User: The target is an archaeal nucleotidyltransferase domain-containing protein.

Target sequence: MELEECGKLGRIQPEYVDLLREYCSAMERHFAGDLISICVFGSVARGESEPSSDIDVMVVAENLPQDAGERTRSTNYIHEALKKTDARARLKSLGRSTLISDIFLTPQEVQRHPPILIDMVEDAVILYDRGGFIRKVLTNLKEKLEKMGARRISTKRGYLWILKPNIKPSEVVEV

Starting minibinder: QNVEKKVEILLKKGEYYVVYEEKTPHHTYNYGIDAKDRKEAERIAEELKKYYGVDEIEFVVEE

Computed backbone of the complex, before any changes:
Amino acid sequence: MELEECGKLGRIQPEYVDLLREYCSAMERHFAGDLISICVFGSVARGESEPSSDIDVMVVAENLPQDAGERTRSTNYIHEALKKTDARARLKSLGRSTLISDIFLTPQEVQRHPPILIDMVEDAVILYDRGGFIRKVLTNLKEKLEKMGARRISTKRGYLWILKPNIKPSEVVEV
Amino acid sequence: QNVEKKVEILLKKGEYYVVYEEKTPHHTYNYGIDAKDRKEAERIAEELKKYYGVDEIEFVVEE
């Protein structure tokens, strides 16, 4: 498994790294040649996790079932196996949630720029990326946001992307 | 999938923003839109309310 460049690694607190390496290895074995990208996002990726925070992960892979529930069921055994690892036990002993909340998307679904990607353009930590797929998608989306005059502000609930006035909902991203 | 949708007008440090939020059991997605004043914020919020099918618009003030 290949982690993101040094600067972005510095935002993930060290206690998560071993578990995320185990997770990525398991996903690599499961998807094999179909695996395209794995990213961490949300508070863990920002280095802002609370003890109860889930570990938010997006997995991009070819040949996923159309049904989202089946995507989750087909990988549930990985989560069960991770419960038995020393990495999971160490994270838990530090008082941190070990729950990985993963989402599985096809490359085609990602290229439609679902709203989840907006949260990722600045903060995502890329753990695996075949051919630079997700890096290119996030870079292009960030450029699009910047051309639209978008900026990020801090609020009590975290970061919020602010788009220019008069932008129509259809111009943002389709769900 | 349960999706909770909200539209709010946020006034923060004298600046108006119209915020849209979608919440699922696993994730929260949001973005905001600049508004020059309250009248523009209300107009944009009504547009988002209609587009996304939201029931109410909330007004929030933040230092």
């Amino acid at each position: 498994m290949e982690l993101e460049e040094c600067g972005k690694l510095g935002r993930i607190q060290p206690e998560y790294v071993d578990l995320l390496r185990e997770y990525c290895s398991a996903m690599e074995r499961h998807f094999a040649g179909d695996l395209i990208s794995i990213c961490v996002f949300g508070s863990v990726a920002r280095g802002e996790s609370e003890p109860s925070s889930d570990i938010d992960v997006m997995v991009v892979a070819e040949n996923l079932p159309q049904d989202a529930g089946e995507r989750t069921r087909s990988t549930n055994y990985i989560h069960e196996a991770l419960k038995k690892t020393d990495a999971r036990a160490r994270l838990k002993s530090l008082g941190r949630s070990t729950l990985i909340s993963d989402i599985f998307l096809t490359p085609q679904e990602v290229q439609r720029h679902p709203p989840i990607l907006i949260d990722m353009v600045e903060d995502a930590v890329i753990l695996y990326d075949r051919g630079g797929f997700i890096r290119k998608v996030l870079t292009n989306l960030k450029e699009k946001l910047e051309k639209m005059g978008a900026r990020r502000i801090s609020t009590k609930r975290g970061y919020l992307w602010i788009l220019k006035p008069n932008i129509k909902p259809s111009e943002v991203v389709e769900v | 999938q349960n999706v909770e949708k909200k539209v709010e007008i946020l006034l923060k440090k004298g600046e108006y923003y119209v915020v849209y939020e979608e919440k699922t059991p696993h994730h929260t997605y949001n973005y905001g839109i600049d508004a020059k004043d309250r009248k523009e914020a209300e107009r944009i919020a009504e547009e988002l309310k209609k587009y996304y099918g939201v029931d109410e618009i909330e007004f929030v003030v933040e230092e």

Advisor: Every structure and binding outcome here is a computational prediction, and none comes from an assay.

User: If the binder carries Y29->L/Y31->N/G32->E, does it lose grip on the target?

Advisor: Yes, its predicted grip loosens. All three swaps lie in the binder's third strand, where Y29 rests on target P115, Y31 covers target L163 and V172, and G32 makes backbone hydrogen bonds with target W161 and L163. Removing the rings and adding a charge may disturb this pairing, but the mutant cannot be placed reliably. The starting design remains the template.

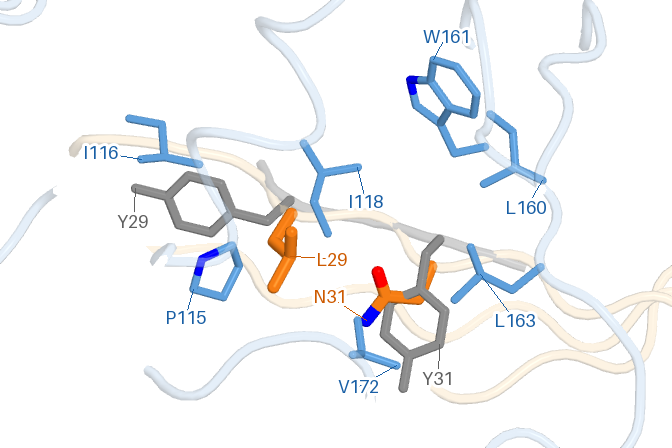
Y31->N and Y29->L laid onto the earlier pose near target P115, L163 and V172, with old side chains gray, new ones orange and target residues blue. Each close-up shows one of several predicted models, with close polar atoms joined by dashes; the description keeps to bonds found in a majority of the models.

User: Does V19->F/Y31->F/E40->V/E62->D make the binder stickier?

Advisor: No, it is predicted to be less sticky, with no dependable pose. In the template, V19 sits against target L160, where a ring might be too bulky, and E62 hydrogen-bonds to the backbone of target K156, which a shorter aspartate might miss. Y31 loses only its hydroxyl, and E40 is peripheral.

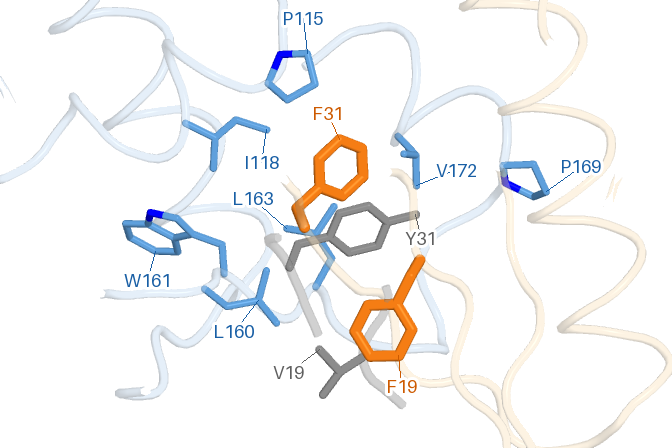
Y31->F and V19->F near target L160, L163 and V172.

User: Is Y31->R/Y52->L/E62->K likely to strengthen binding?

Advisor: No, it probably weakens it, and the modelled placement is uncertain. Arginine brings charge to the nonpolar target L163 and V172, leucine replaces the helix tyrosine lying on target P169, and lysine reverses the charge beside target K156. Any of these could contribute.

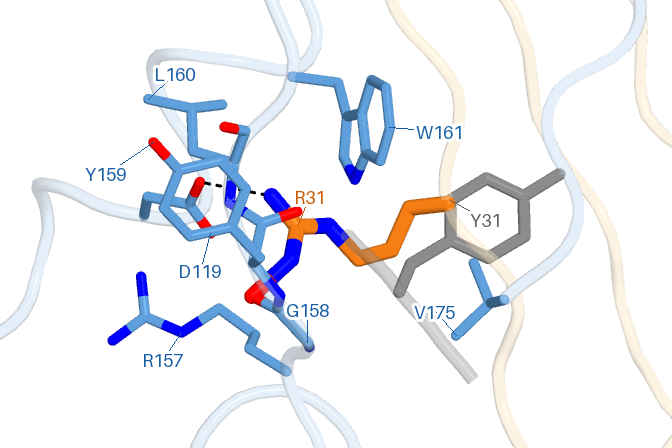
Y31->R with target D119, L160 and W161.

User: Does L10->I/Y17->F/I33->E/Y51->F make a better binder?

Advisor: No, a worse one by prediction. Three swaps are conservative, while I33->E puts a carboxylate where the binder has nonpolar contact with target P165. That makes it a plausible suspect, though it is not tested alone and no trustworthy pose emerges.

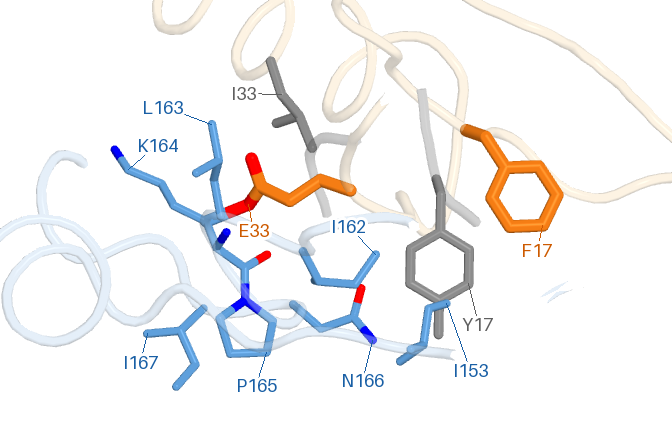
I33->E and Y17->F near target I153, I162 and P165.

User: Which way does K12->N/N30->E/Y31->F/D34->E shift affinity?

Advisor: Downward; predicted affinity drops, and the binding mode is unresolved. The template's D34 forms a salt bridge with target R151 and a backbone hydrogen bond with target L163. Glutamate keeps the charge but may fit poorly with its extra length. N30->E also puts charge beside the hydrophobic target L160.

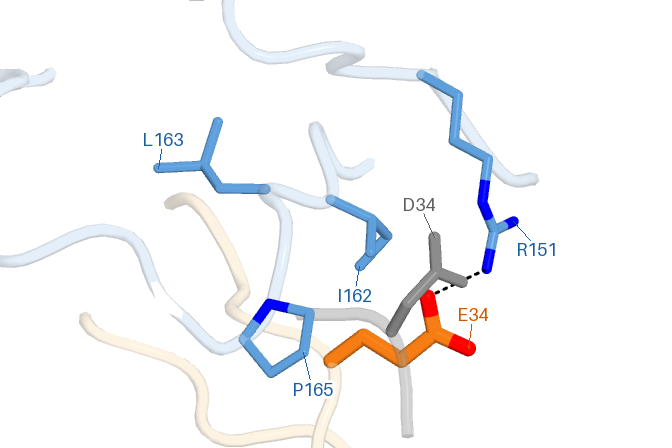
D34->E with target R151, I162, L163 and P165.

User: Would Y29->F loosen the binder's grip?

Advisor: No, the predicted grip stays about the same. The tyrosine lies on target P115, whereas the phenylalanine lies on target V172. One nonpolar contact appears to substitute for another, and the template keeps Y29.

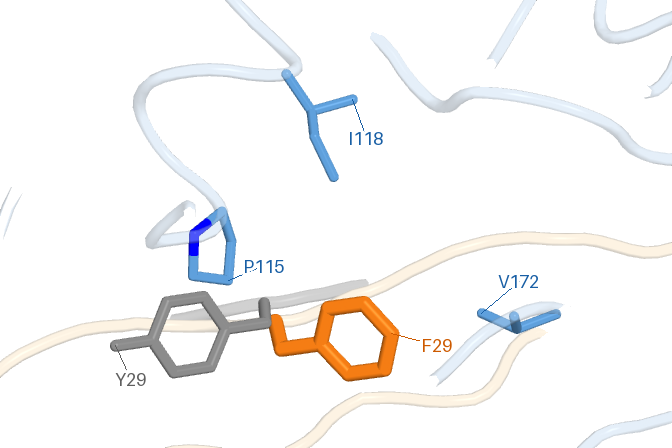
Y29->F near target P115, I118 and V172, with the old binder laid onto the new pose.

User: Is the I33->T/E40->R/E47->R mutant stickier?

Advisor: No, less sticky in the prediction. Threonine offers target P165 less hydrophobic surface than isoleucine, and the binder's helix gains positive charge near target K168, which E47 grazes. Both could hurt, but the pose is too uncertain to tell.

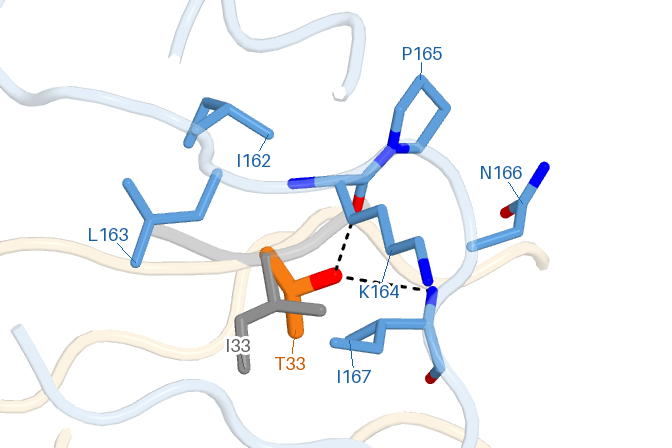
I33->T beside target L163, K164 and P165.

User: Is Y17->M likely to strengthen binding?

Advisor: No, it is predicted to weaken it. Y17, in the binder's second strand, lies across target I153 and I162, and this swap alone leaves no reliable pose. Methionine is hydrophobic too, so the site seems to need more than that, perhaps tyrosine's broad, rigid shape.

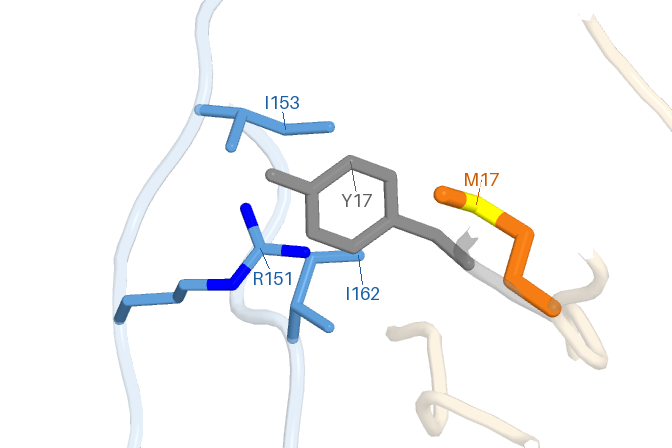
Y17->M with target R151, I153 and I162.

User: Does L10->Y/G32->A/Y51->E improve the binder?

Advisor: No, the model rates it worse and cannot settle its position. Even a methyl group at G32 might crowd the pairing with target W161 and L163. However, the binder also trades the ring on target P169 for a charge and gains bulk near target T155.

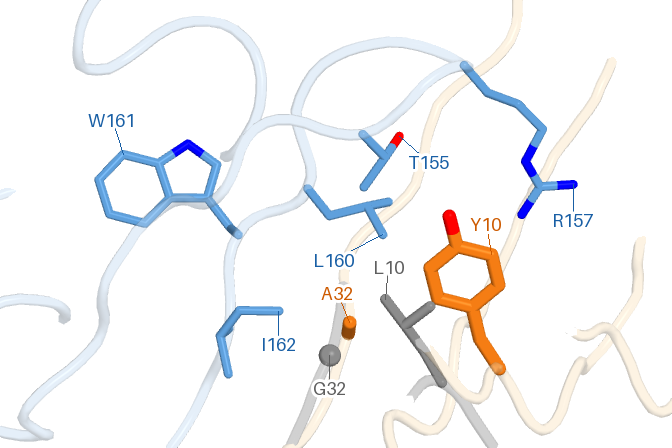
G32->A and L10->Y near target T155, W161 and I162.

User: In which direction does Y20->F/N30->Q/G32->A move affinity?

Advisor: Downward, by prediction, again without a credible pose. The binder's Y20 has no steady target contact, so suspicion falls more on the third strand, where both swaps add bulk along target L160 to L163.

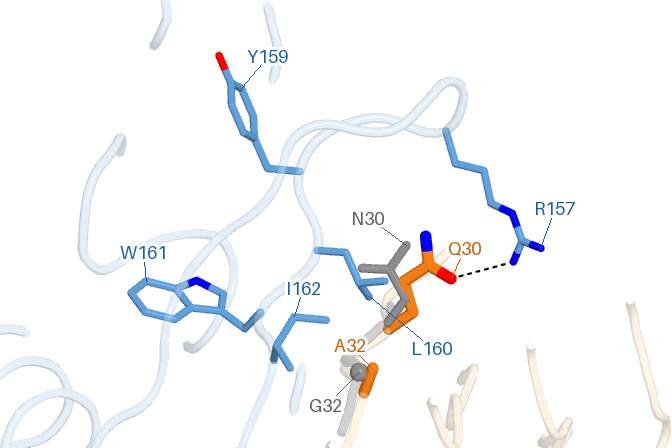
G32->A and N30->Q near target L160, W161 and I162.

User: Does the binder lose grip with N30->G?

Advisor: No, its predicted grip tightens greatly. The asparagine presses on target L160, while glycine only brushes target P115, I118 and L160. The gains appear nearby: the binder's H26 now rests on target S101, and its H27 hydrogen-bonds to target D56 and the S101 backbone. Removing the side chain probably lets this end of the strand settle against the target, which fits the poorer mutants carrying glutamate or glutamine here. This becomes the template.

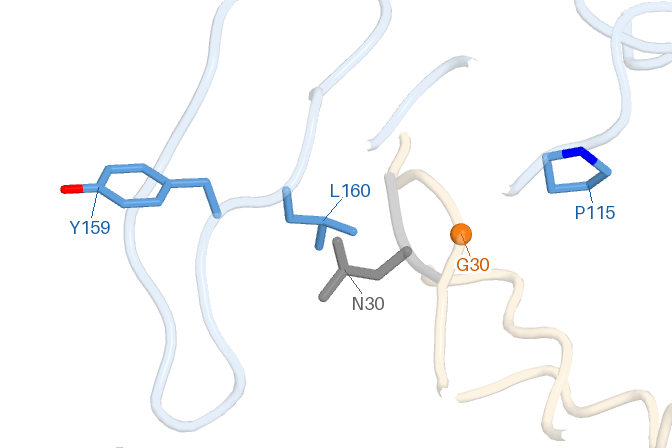
N30->G with target P115, Y159 and L160.

User: Does E8->I/E21->V/G32->R make it stickier?

Advisor: No, far less sticky in the model, with no clear docking position. The binder's E8 and E21 both form salt bridges with target R157, which nonpolar side chains cannot do. Arginine also puts a long, charged side chain into the strand pairing at G32.

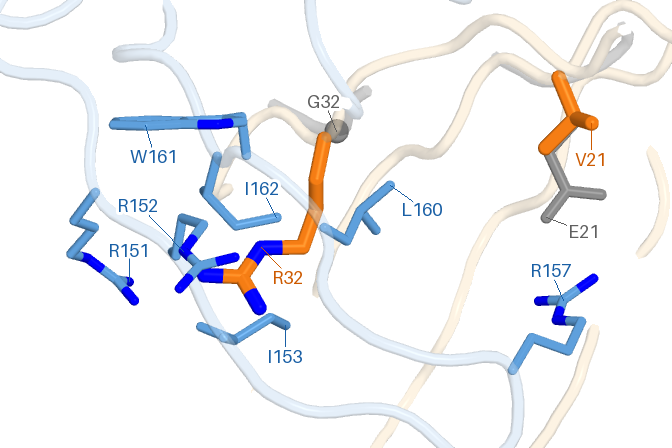
G32->R and E21->V laid onto the earlier pose near target R157, W161 and I162.

User: Is K5->R/Y29->F/D55->K likely to strengthen binding?

Advisor: Yes, that is the prediction, and this mutant becomes the template. In the G30 background, Y29 touches target P115, I116 and D119. Phenylalanine keeps these and adds target F41 and I103, a nonpolar patch that may suit a ring without a hydroxyl. The binder's Y20 also reaches target P115, and its E47 pairs with target K168 and touches P169, although H27 loses its bond to the target S101 backbone.

Binder positions 5 and 55 make no steady contact before or after. Still, F29 cannot take sole credit, since the swaps come together and Y29->F alone is neutral in the starting design.

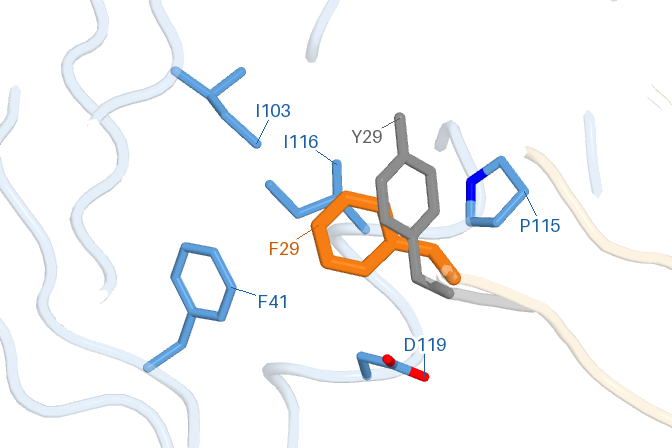
Y29->F among target F41, I103, P115, I116 and D119.

User: Does Y51->S make a better binder?

Advisor: No, a much worse one by prediction. From the binder's helix, Y51 covers target P169, S170 and V175 and hydrogen-bonds to the backbone of V173. Serine merely grazes target V175. The binder's Y31 picks up target P169, but F29 loses target F41 and I103, and H27 loses its bond to target D56. The tyrosine thus seems to steady the wider interface as well as holding the target's tail.

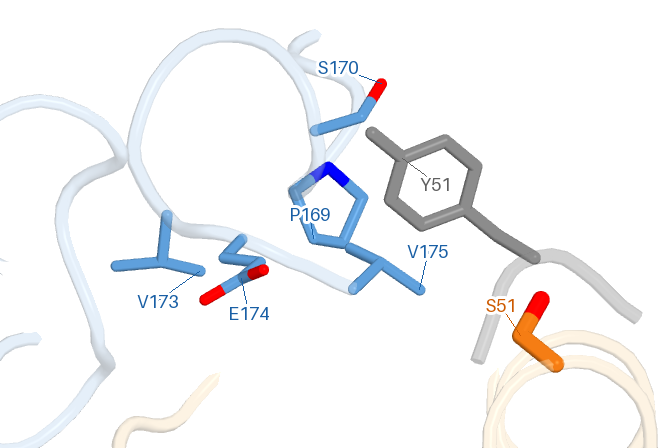
Y51->S with target P169, S170, V173 and V175.

User: Which way does affinity go with E22->Y/F29->Q/E62->R?

Advisor: Sharply downward in the prediction, and the pose shifts. Glutamine retains target P115 and I116 but loses F41, I103 and D119, bonding instead to the V175 backbone. Binder position 22 leaves target P115 for E174 and V175, and R62 loses the hydrogen bond to target K156. The binder's R5 and Y20 gain target E174, while H27 leaves target F41 and D56. The new contacts with the tail apparently cannot make up for those lost.

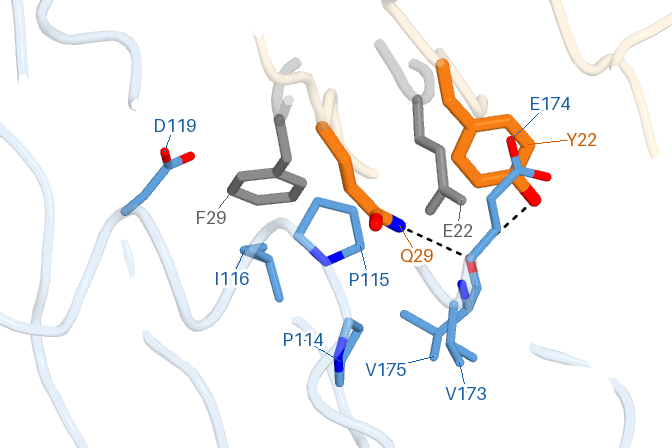
F29->Q and E22->Y near target P115, I116, E174 and V175.

User: Would K12->H/H26->K/K50->E/E63->N cost the binder grip?

Advisor: No, its grip is predicted to tighten, making this the new template. H12 rests on target T155, where the lysine only skims S154, and K26 sits more fully on target S101 than the histidine does. The binder's E50 makes no steady contact, N63 brushes target K156, and E62 loses its bond to that residue's backbone. These small changes at the rim do not clearly explain the gain.

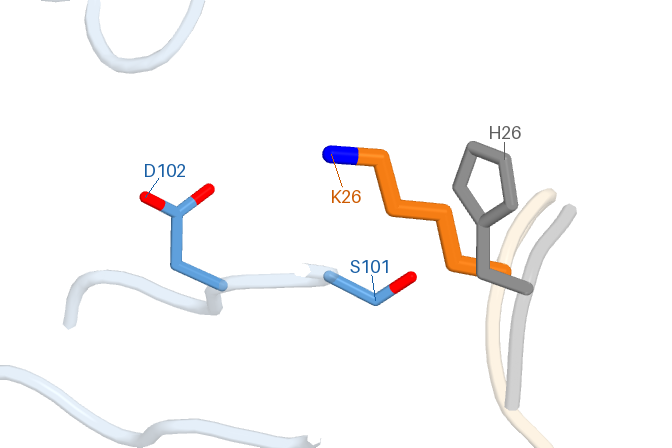
H26->K beside target S101 and D102.

User: Is V19->Y/F29->M/G30->Y/I33->L any stickier?

Advisor: No, it is modelled as far less sticky, with no convincing pose. Both V19 and G30 adjoin target L160, so tyrosines there probably crowd it. The binder also loses the ring on target F41 and I103 and reshapes the side chain on target L163 and P165.

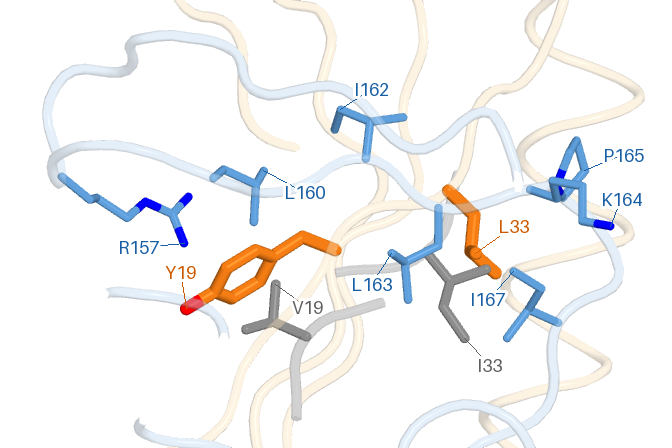
I33->L and V19->Y near target L160, L163 and P165.

User: Is G32->N/E40->D/Y52->T likely to strengthen binding?

Advisor: No, it probably weakens it greatly, and the placement is unreliable. The template's Y52 spans target P169, V173 and V175, a surface threonine is unlikely to cover. Asparagine adds bulk to the strand pairing, and aspartate shortens the side chain that meets target P165.

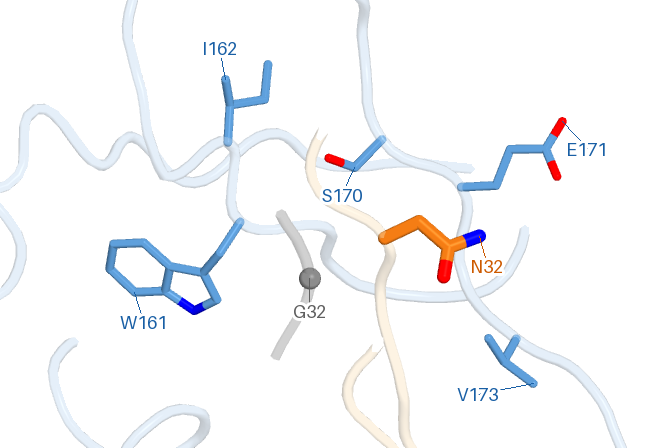
G32->N with target W161, I162 and V173.

User: Does Q1->A/G32->E/D34->H/R43->H give a better binder?

Advisor: No, a far worse one in the prediction, and its pose is undetermined. Histidine cannot reproduce D34's salt bridge with target R151, and glutamate may obstruct the pairing at G32. Alanine also trims the side chain on target L105, while the binder's R43 is marginal to the interface.

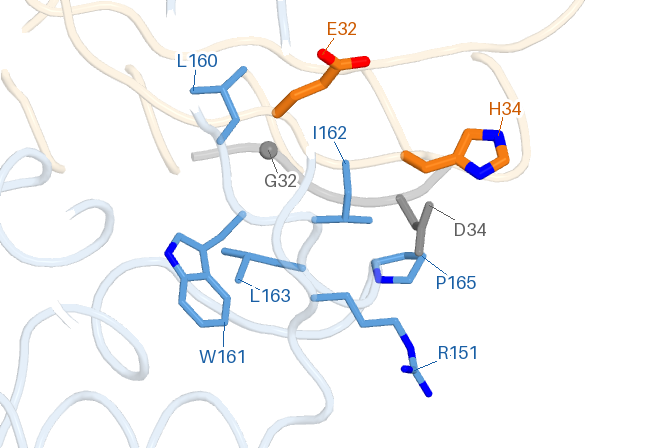
G32->E and D34->H near target R151, W161 and L163.

User: Which design is best overall, and what does this target want?

Advisor: The best carries K5->R/K12->H/H26->K/Y29->F/N30->G/K50->E/D55->K/E63->N. It is predicted to bind far better than the start, with a confidently modelled interface.

Its sequence: QNVERKVEILLHKGEYYVVYEEKTPKHTFGYGIDAKDRKEAERIAEELKEYYGVKEIEFVVEN

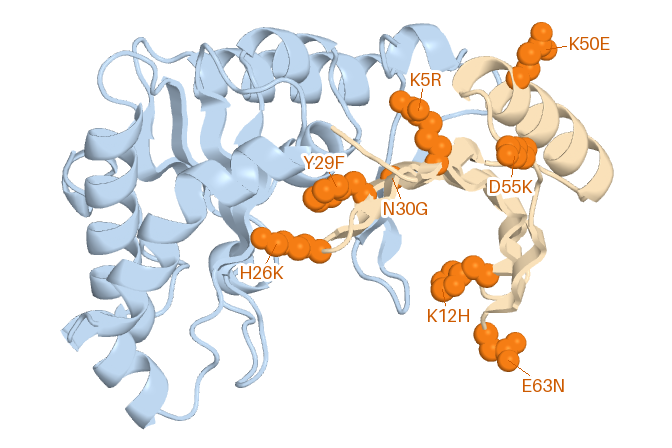
The whole final complex, with the target pale blue, the binder pale orange and side chains that differ from the start as orange spheres.

The predictions favor a binder strand that pairs with target W161 and L163 through the backbones of G32 and D34, with room left at position 30. Glycine there gives the clearest gain from a single swap. Every mutant replacing G32 fares worse, although each carries other swaps too.

Around that strand, they favor aromatic rings on nonpolar surfaces. Single swaps support the binder's Y17 on target I153 and I162, and its Y51 on target P169 and the tail. Less directly, they support F29 on target F41, I103 and P115, Y31 on target L163 and V172, and Y52 beside Y51, along with the compact V19 on target L160 and I33 on target P165.

The favored design also meets the target's positive charges with acids: D34 for R151, E8, E21 and E62 for R157, and E47 for K168. Its H27 adds a hydrogen bond to target D56. The predictions argue against adding bulk at binder positions 30 and 32, replacing the interface rings with small or polar side chains, and removing the acids that face the target's arginines.